# Reading a Nanobody Interface on YigI

## The surface being covered

The patch of target at stake here is mostly β-strand, edged by loops, with a single helical residue at its margin. It belongs to YigI, a medium/long-chain acyl-CoA thioesterase, and the binder covering it is a nanobody. Every structure and every verdict on binding below is computed, not measured in a laboratory.

The target, as modelled: MVPMHKAQDPHFVERVRASFARQPAMVLIGASMPVVEAGYTEIHLPHKPHITQQHGYIHGGVVGMIADSAAGYAASTLTAHETGVLTVEYKLNLLAPAEGQLLIAEGSVVRYGRTLIVTRAEVLAVKHGKKTLCALMQQTIMAVHGKKEKAPQDPLEERQTWNIRA

The starting nanobody, our first incumbent: QVQLQESGGGLVQAGGSLRLSCAVSGITVSTNAMYWYRQAPGKQRELVAIIQTNGNTDYADSAKGRFTISRDNTKNTVYLQMDNLKPEDTAVYYCNAYRRRRDYWGQGTQVTVSS

Here is the predicted structure of the unmutated complex.
């Protein structure tokens, strides 16, 4: 079960959803993020031919994209308004083929520290309405105090502020 | 509590049309991905159509060009317009959402396409 966490920013849902909506990579692959809660997110990705590998499964890199974003946004839900997040590292284990009509990435905060935030993502492959765990990620995120996410006036400026984070 | 209730099924001749409705309460259709599945007798349940939170849609190959998923955010309702129906479309159709590690299913509505 996801631990109960308390958000520092009362407007975190709007902030996280706006950030997700601005991410062109998520638009490109056709992902949505229907759940945004304190310390927990879900990203849903329908199967599409243009994101598959040579055998028709969703490409492991795309699986990694939604796992990384779900875990990263889960951390972002807990930060203060002026605190950004930067991805330090993650490990992705591909446990089973990403087969089916839909993937669901479930991101959660394992430990929220002042400097380091440890997160996890689990990716479920949905086939015939049945869900199978196909990937697991553990991610380390650094809290960067005194910075905040802003709507980009210059896309290059926005990229620089999150170059290391998910 | 989340509730999904399908309606609009029935008996129709091959080549005909039906529009299914899924009335949703407890979650908002504009902020959730919404799904239509179907299950024919003796077959596994299959995903038919998806409408994402941003409005993007996707369809199973068997439904492309004939079925259209849509939503009405003011009525909190999802629709499946089914045109040019074939006997192989005979199935119980289910509305579905997945949220917070829980599946939500409606009771299903029977669609029967006679030849």
């Amino acid at each position: 079960m996801v631990p109960m966490h308390k958000a520092q920013d009362p407007h975190f849902v709007e902030r996280v959803r706006a950030s997700f909506a601005r991410q062109p990579a998520m638009v490109l692959i056709g992902a949505s993020m229907p759940v945004v809660e304190a310390g927990y997110t879900e990203i849903h990705l329908p199967h599409k031919p243009h994101i598959t590998q040579q055998h028709g499964y969703i490409h492991g890199g795309v699986v990694g994209m939604i796992a990384d974003s779900a875990a990263g946004y889960a951390a972002s839900t807990l930060t203060a308004h002026e605190t950004g997040v930067l991805t330090v590292e993650y490990k992705l284990n591909l446990l089973a083929p990403a087969e089916g009509q839909l993937l669901i990435a479930e991101g959660s905060v394992v430990r929220y520290g002042r400097t380091l935030i440890v997160t996890r993502a689990e990716v479920l492959a949905v086939k015939h309405g049945k869900k199978t765990l196909c990937a697991l990620m553990q991610q380390t995120i650094m809290a960067v105090h005194g910075k905040k996410e802003k709507a980009p006036q210059d896309p290059l400026e926005e990229r620089q502020t999150w170059n290391i984070r998910a | 509590q989340v509730q999904l209730q399908e309606s609009g099924g029935g008996l129709v001749q091959a080549g005909g049309s039906l529009r299914l409705s899924c009335a949703v309460s407890g979650i908002t259709v504009s902020t959730n991905a919404m799904y239509w599945y179907r299950q024919a007798p003796g077959k596994q349940r299959e995903l038919v159509a998806i409408i994402q939170t941003n409005g993007n849609t996707d369809y199973a190959d068997s439904a492309k060009g004939r079925f259209t998923i849509s939503r009405d955010n003011t009525k909190n309702t999802v629709y499946l317009q089914m045109d040019n129906l074939k006997p192989e479309d005979t199935a119980v159709y289910y509305c579905n959402a997945y949220r917070r590690r829980r599946d939500y299913w409606g009771q299903g509505t029977q669609v029967t396409v006679s030849s």

Residues are numbered sequentially along each chain. What does the nanobody face? Acids, first of all: the target's Glu37, Glu42, Glu106 and Glu122. Near them lie basic Lys131 and Arg17, and nonpolar Val35, Pro34, Pro46 and Ile104. Three binder loops meet this patch: CDR1 (around residues 31–35), CDR2 (50–58) and CDR3 (98–103).

## CDR3 across the acidic strands

Q: Will Asn32→Leu in CDR1, with Arg100→Tyr and Asp103→Lys in CDR3, let the binder engage the target more strongly?

A: No, far less strongly, by prediction, so the incumbent stays. In it, Asn32 only brushes the target's Pro34, Arg100 forms a salt bridge with Glu37 while its backbone hydrogen-bonds to Glu42, and Asp103 pairs with Lys131. The variant's pose is too uncertain to show what replaces these. One plausible problem is Lys103, which would set like charge against Lys131, but three swaps came together and none can be singled out.

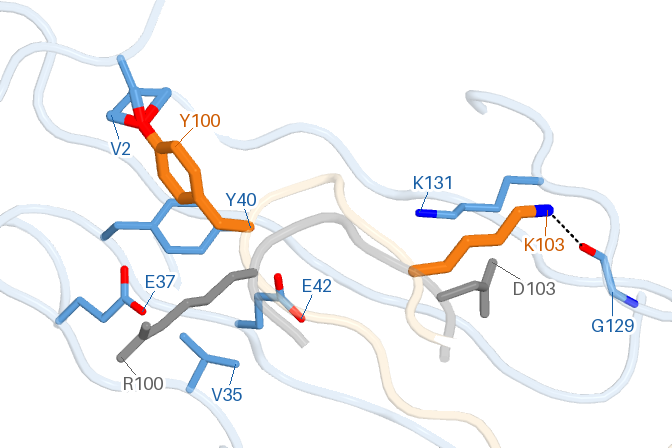
Arg100→Tyr and Asp103→Lys, with the old side chains in gray, the new ones in orange and target residues, including Glu37, Glu42 and Lys131, in blue. Each close-up shows one of several predicted models, with close polar atoms joined by dashes; some don't hold up in repeat predictions, and the text doesn't count them.

Q: What are Tyr98→Trp and Arg101→Lys, both in CDR3, likely to do to binding?

A: Likely diminish it, the prediction says, and the incumbent is kept. Tyr98 packs against the target's Glu42, His44, Ile104 and Lys131 and hydrogen-bonds to Glu106. Trp98 keeps that bond and gains Leu124, but loses Glu42. Lys101 still pairs with Glu106 and adds Glu122, yet its backbone bond to Glu42 disappears. The bulkier Trp may disturb the fit, though the pair can't be untangled here.

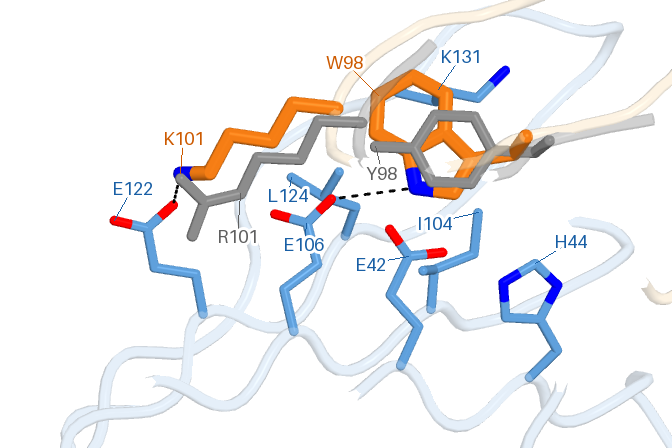
Tyr98→Trp and Arg101→Lys beside target residues including Glu42, Glu106, Glu122 and Leu124.

Q: Suppose Arg100→Val, in mid-CDR3, were present. Would this become a poorer binder of the target?

A: No, a much better one is predicted, and Val100 joins the incumbent. Arg100 gives up its salt bridge and packing with the target's Glu37. Val100 packs on Val35 instead and keeps the backbone bond to Glu42. Nonpolar against nonpolar is a sensible match, but the contacts alone hardly explain so large a gain.

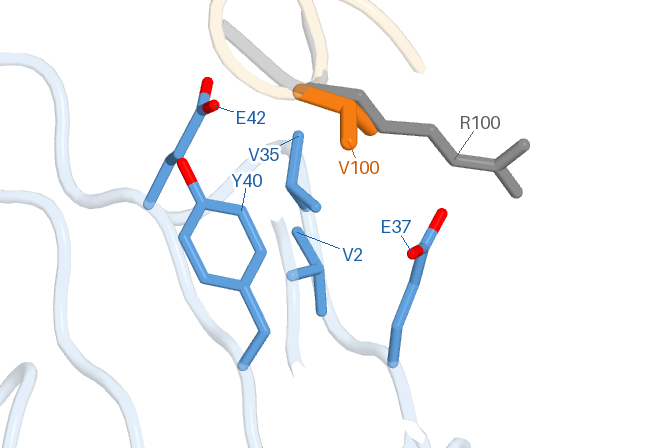
Arg100→Val near target residues including Val35, Glu37 and Glu42.

Q: If Thr53→Ser in CDR2 and Arg101→Lys in CDR3 were made, would binding to the target suffer?

A: No, binding is predicted to improve, and both swaps are carried forward. Residue 53 packs on the target's Pro34 before and after. Lys101 keeps everything Arg101 had, namely packing on Tyr40 and Glu106, the salt bridge to Glu106 and the backbone bond to Glu42, and it adds a salt bridge to Glu122. That extra charge pairing may help, but Ser53 arrived with it, so the credit stays shared.

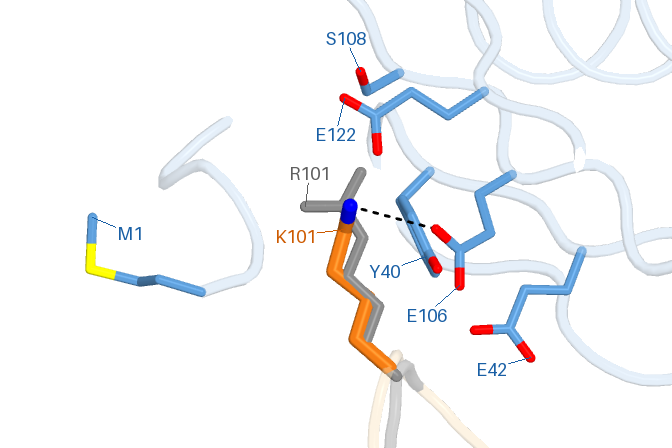
Arg101→Lys with target residues including Tyr40, Glu42, Glu106 and Glu122.

## CDR2 and the Pro46 edge

Q: Is the variant with Asp58→Tyr in CDR2 and Lys101→Gly in CDR3 worse at binding the target than the incumbent?

A: Yes, much worse, according to the prediction, and neither swap is kept. Tyr58 gains contacts: a hydrogen bond to the target's Gly30 backbone and packing on Pro46 and Lys48, which Asp58 only grazed. Gly101 keeps its backbone bond to Glu42 but loses Tyr40 and both acids, Glu106 and Glu122. Arg99 also drops its bond to Pro34's backbone. With no side chain, glycine has no charge to offer those acids, a likely cost, though Tyr58 may share the blame.

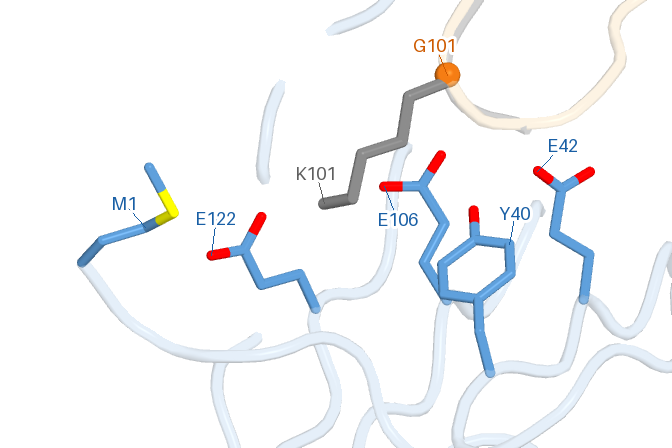
Lys101→Gly beside target residues including Tyr40, Glu42, Glu106 and Glu122.

Q: Will Ile50→Val, at the start of CDR2, let the binder engage the target more strongly?

A: No, far less strongly, the prediction says, and Ile50 remains. Ile50 packs on the target's Pro46, while Val50 makes only marginal contact. Valine is smaller, so it probably fills this spot less well. Even so, one weakened contact seems a thin explanation for so large a drop.

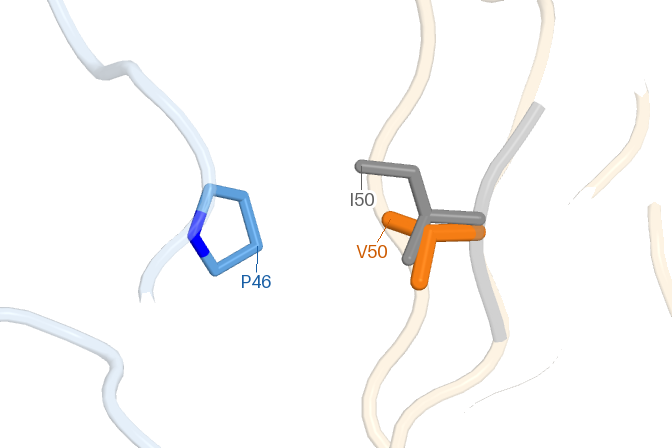
Ile50→Val at the target's Pro46.

## Arg99 and the neighbouring loops

Q: What's Arg99→Gly, in CDR3, likely to do to binding?

A: Likely diminish it greatly, by prediction, so Arg99 stays. Arg99 hydrogen-bonds to the target's Pro34 backbone, packs on Val35 and pairs with Glu37. Gly99 merely skims Glu42 and Lys131. Losses spread, too: Gln52 drops its bond to Gly30's backbone, and Val100 and Lys101 lose their backbone bonds to Glu42. Removing a long, charged side chain plausibly leaves this stretch without an anchor.

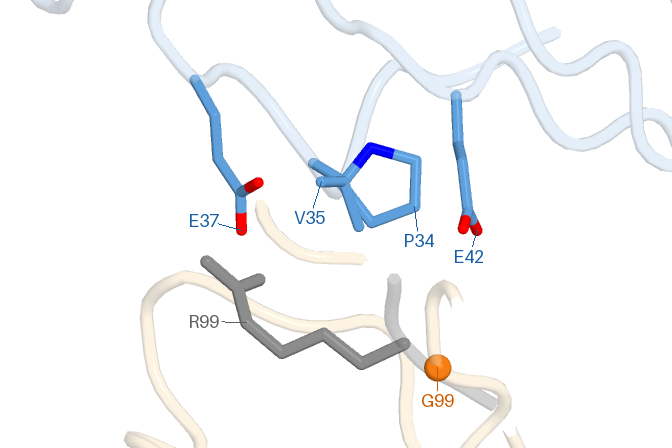
Arg99→Gly with the target's Pro34, Val35, Glu37 and Glu42.

Q: Suppose Asn32→His and Ala33→Val in CDR1, plus Asp58→Arg in CDR2, were present. Would this become a poorer binder of the target?

A: Yes, a far poorer one is predicted, and the incumbent is untouched. All three original residues touch the target lightly: Asn32 at Pro34, Ala33 at Pro34 and His44, Asp58 at Pro46, His47 and Lys48. The new pose is too unsure to read. Arg58 would put positive charge near Lys48, a possible penalty, but the swaps aren't separated.

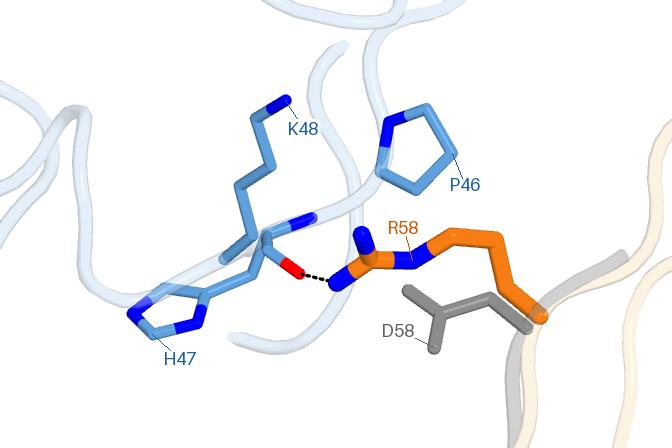
Asp58→Arg near the target's Pro46, His47 and Lys48.

Q: If Thr31→Asp in CDR1 and Gln52→Leu in CDR2 were made, would binding to the target suffer?

A: Yes, it is predicted to suffer badly, and both are dropped. Gln52 hydrogen-bonds to the target's Ser32 and to Gly30's backbone, and packs on Ser32 and Pro46. Leu52 keeps only Pro46. Asp31 stays near Pro34 but no longer near Arg17. Elsewhere, Arg45, Ile50 and Tyr98 each lose a contact. Leucine's side chain can't hydrogen-bond, a probable part of the cost, with Asp31's share unknown.

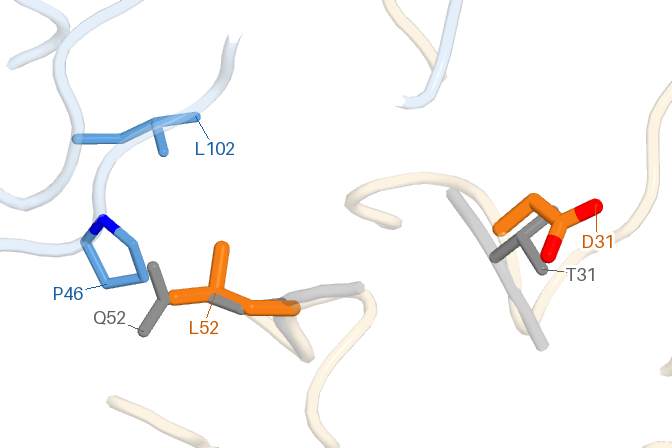
Gln52→Leu and Thr31→Asp, with the old binder laid onto the new pose, near the target's Pro46 and Leu102.

Q: Is the variant with Tyr98→Leu and Lys101→Thr, both in CDR3, worse at binding the target than the incumbent?

A: Yes, much worse, by prediction, and the incumbent holds. Tyr98 packs on the target's Glu42, His44, Ile104, Glu106 and Lys131 and hydrogen-bonds to Glu106, while Lys101 pairs with Glu106 and Glu122. No trustworthy pose shows what Leu98 and Thr101 do. Neither carries a positive charge for the acids, which may matter, but the two swaps can't be told apart.

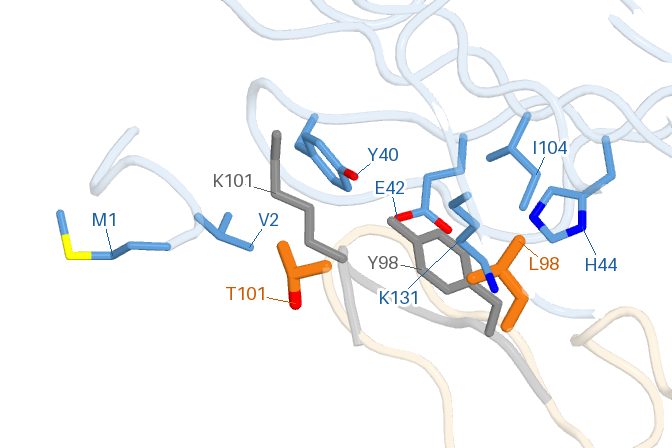
Tyr98→Leu and Lys101→Thr, with the variant laid onto the earlier design's pose, near target residues including Glu42, His44, Ile104 and Lys131.

## CDR1 and the far end of CDR3

Q: Will Tyr35→Met in CDR1, with Asp103→Tyr in CDR3, let the binder engage the target more strongly?

A: No, less strongly, the prediction says, so neither is adopted. Tyr35 hydrogen-bonds to the target's His44 and packs on Leu102, which Met35 scarcely reaches. Tyr103 trades Asp103's salt bridge with Lys131 for packing on Val126, Gly129 and Lys131. Tyr98 and Lys101 gain bonds to Lys131, but Ile50 loses Pro46, and the salt bridges from Arg99 to Glu37 and Lys101 to Glu106 go. Lost polar and charged pairings may outweigh the new packing.

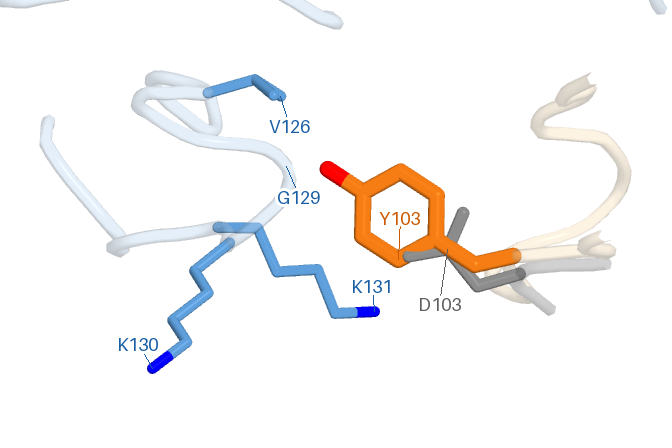
Asp103→Tyr near target residues including Val126, Gly129 and Lys131.

Q: What are Thr31→Asn and Asn32→Ser in CDR1, with Asp58→Gln in CDR2, likely to do to binding?

A: Likely enhance it, by prediction, and all three enter the incumbent. Asn31 now packs on the target's Arg17, which Thr31 only approached. Ser32 still just grazes Pro34. Gln58 hydrogen-bonds to His47's backbone and packs on Lys48, where Asp58 had only slight contact. Against this, Arg99 loses its salt bridge to Glu37, and Lys101 its packing on Glu106. The new polar contacts plausibly help, but the trio shares the credit.

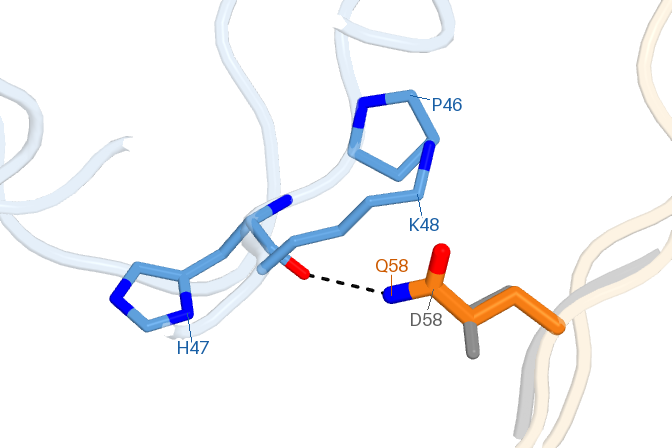
Asp58→Gln with the target's Pro46, His47 and Lys48.

Q: Suppose Asp103→Glu, near the end of CDR3, were present. Would this become a poorer binder of the target?

A: Yes, a poorer one is predicted, and Asp103 stays. The salt bridge to the target's Lys131 survives. Tyr37, Val100 and Lys101 even gain packing, on His128, Glu37 and Glu106. But Arg45 loses its backbone bond to His128, Tyr98 its packing on His44, and Lys101 its salt bridge to Glu106. Glutamate has the same charge but is longer, which may upset the surrounding fit.

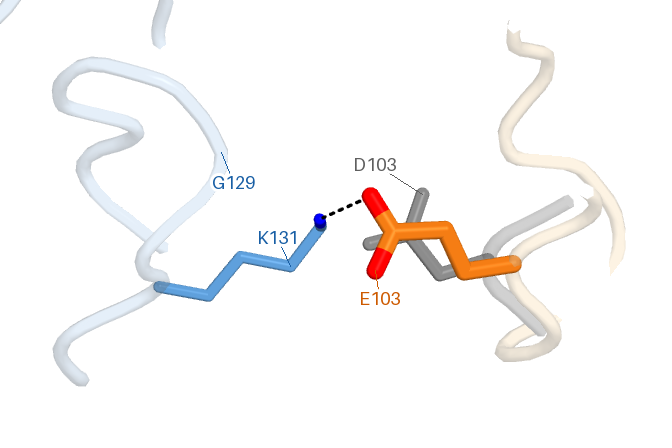
Asp103→Glu with the target's Gly129 and Lys131.

Q: If Asp103→Tyr were made by itself, would binding to the target suffer?

A: Yes, it is predicted to suffer, and Asp103 is retained. Tyr103 hydrogen-bonds to the target's Gly129 backbone and packs on Gly129 and Lys131, but the salt bridge to Lys131 is gone. Lys101 gains packing on Glu106 and a backbone bond to Lys131, yet loses its salt bridges to Glu106 and Glu122. Tyrosine brings no negative charge to Lys131, a likely weakness.

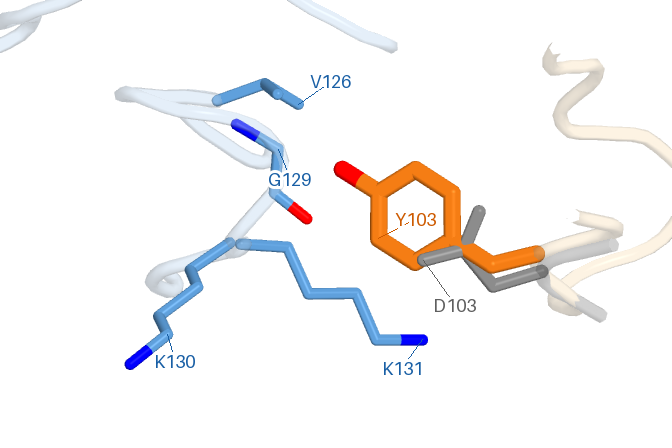
Asp103→Tyr near target residues including Val126, Gly129 and Lys131.

## Tyr98, Arg99 and Val100

Q: Is the Tyr98→Gly variant, changed only at this CDR3 position, worse at binding the target than the incumbent?

A: Yes, much worse, the prediction says, so Tyr98 remains. It packs on the target's Glu42, His44, Ile104, Glu106 and Lys131 and hydrogen-bonds to Glu106. The variant's pose is too doubtful to read, but glycine has neither ring nor hydroxyl to replace any of this.

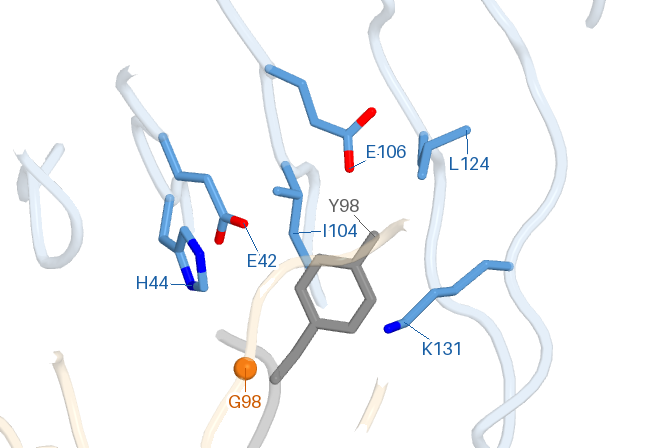
Tyr98→Gly near target residues including Glu42, His44, Ile104, Glu106 and Lys131.

Q: Will Arg99→Lys and Val100→Arg, side by side in CDR3, let the binder engage the target more strongly?

A: No, about as strongly, by prediction, so the incumbent stands. Lys99 keeps packing on the target's Val35 but loses Arg99's bond to Pro34's backbone, along with its like-charge closeness to Arg17. Arg100 gives up Val35, regains packing and a salt bridge with Glu37, and keeps the backbone bond to Glu42. Gains and losses may simply offset each other.

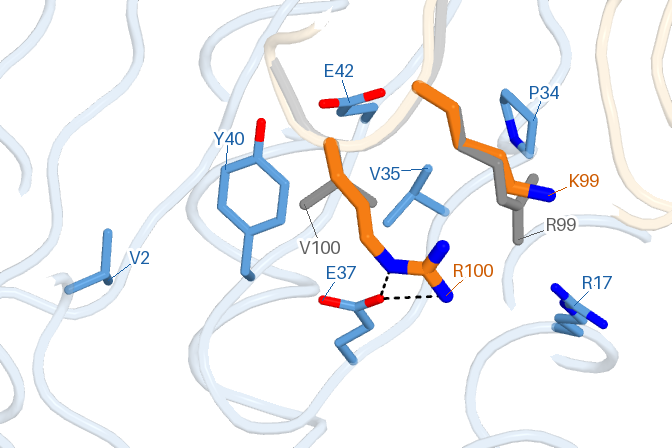
Val100→Arg and Arg99→Lys near target residues including Arg17, Pro34, Val35, Glu37 and Glu42.

## The whole interface

The overall best is the incumbent carrying Asn31, Ser32, Ser53, Gln58, Val100 and Lys101, predicted to bind far better than the starting nanobody.

Its sequence: QVQLQESGGGLVQAGGSLRLSCAVSGITVSNSAMYWYRQAPGKQRELVAIIQSNGNTQYADSAKGRFTISRDNTKNTVYLQMDNLKPEDTAVYYCNAYRVKRDYWGQGTQVTVSS

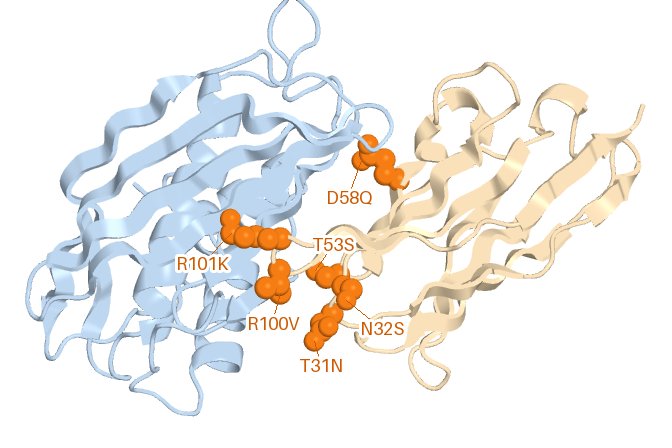
The whole final complex, with the target in pale blue, the binder in pale orange and the side chains that differ from the start as orange spheres.

## What this target wants from a binder

The predictions favor a CDR3 that answers charge with charge. At 98, keep tyrosine: glycine alone is predicted to be very costly, and tryptophan and leucine appear only in weaker variants, each with a partner swap. At 99, favor a long basic side chain; glycine fails, while lysine holds level when Arg100 accompanies it. At 100, valine brings a large predicted gain over arginine, yet arginine returns without loss beside Lys99, so context matters. At 101, lysine suits the target's Glu106 and Glu122; glycine and threonine look poor, though never tested alone. At 103, keep aspartate opposite Lys131: glutamate and tyrosine each weaken predicted binding on their own.

In CDR2, isoleucine at 50 should fill the spot by Pro46, and even valine is predicted to fall well short. Glutamine at 52 offers hydrogen bonds that leucine can't, though leucine was tried only alongside Asp31. In CDR1, Tyr35 looks worth keeping, but Met35 came with Tyr103, itself harmful in prediction. Asn31, Ser32 and Gln58 are favored as a set, their separate shares unknown.

What to avoid, then? Chiefly, trimming the side chains at 50, 98 and 99, and giving up the aspartate at 103.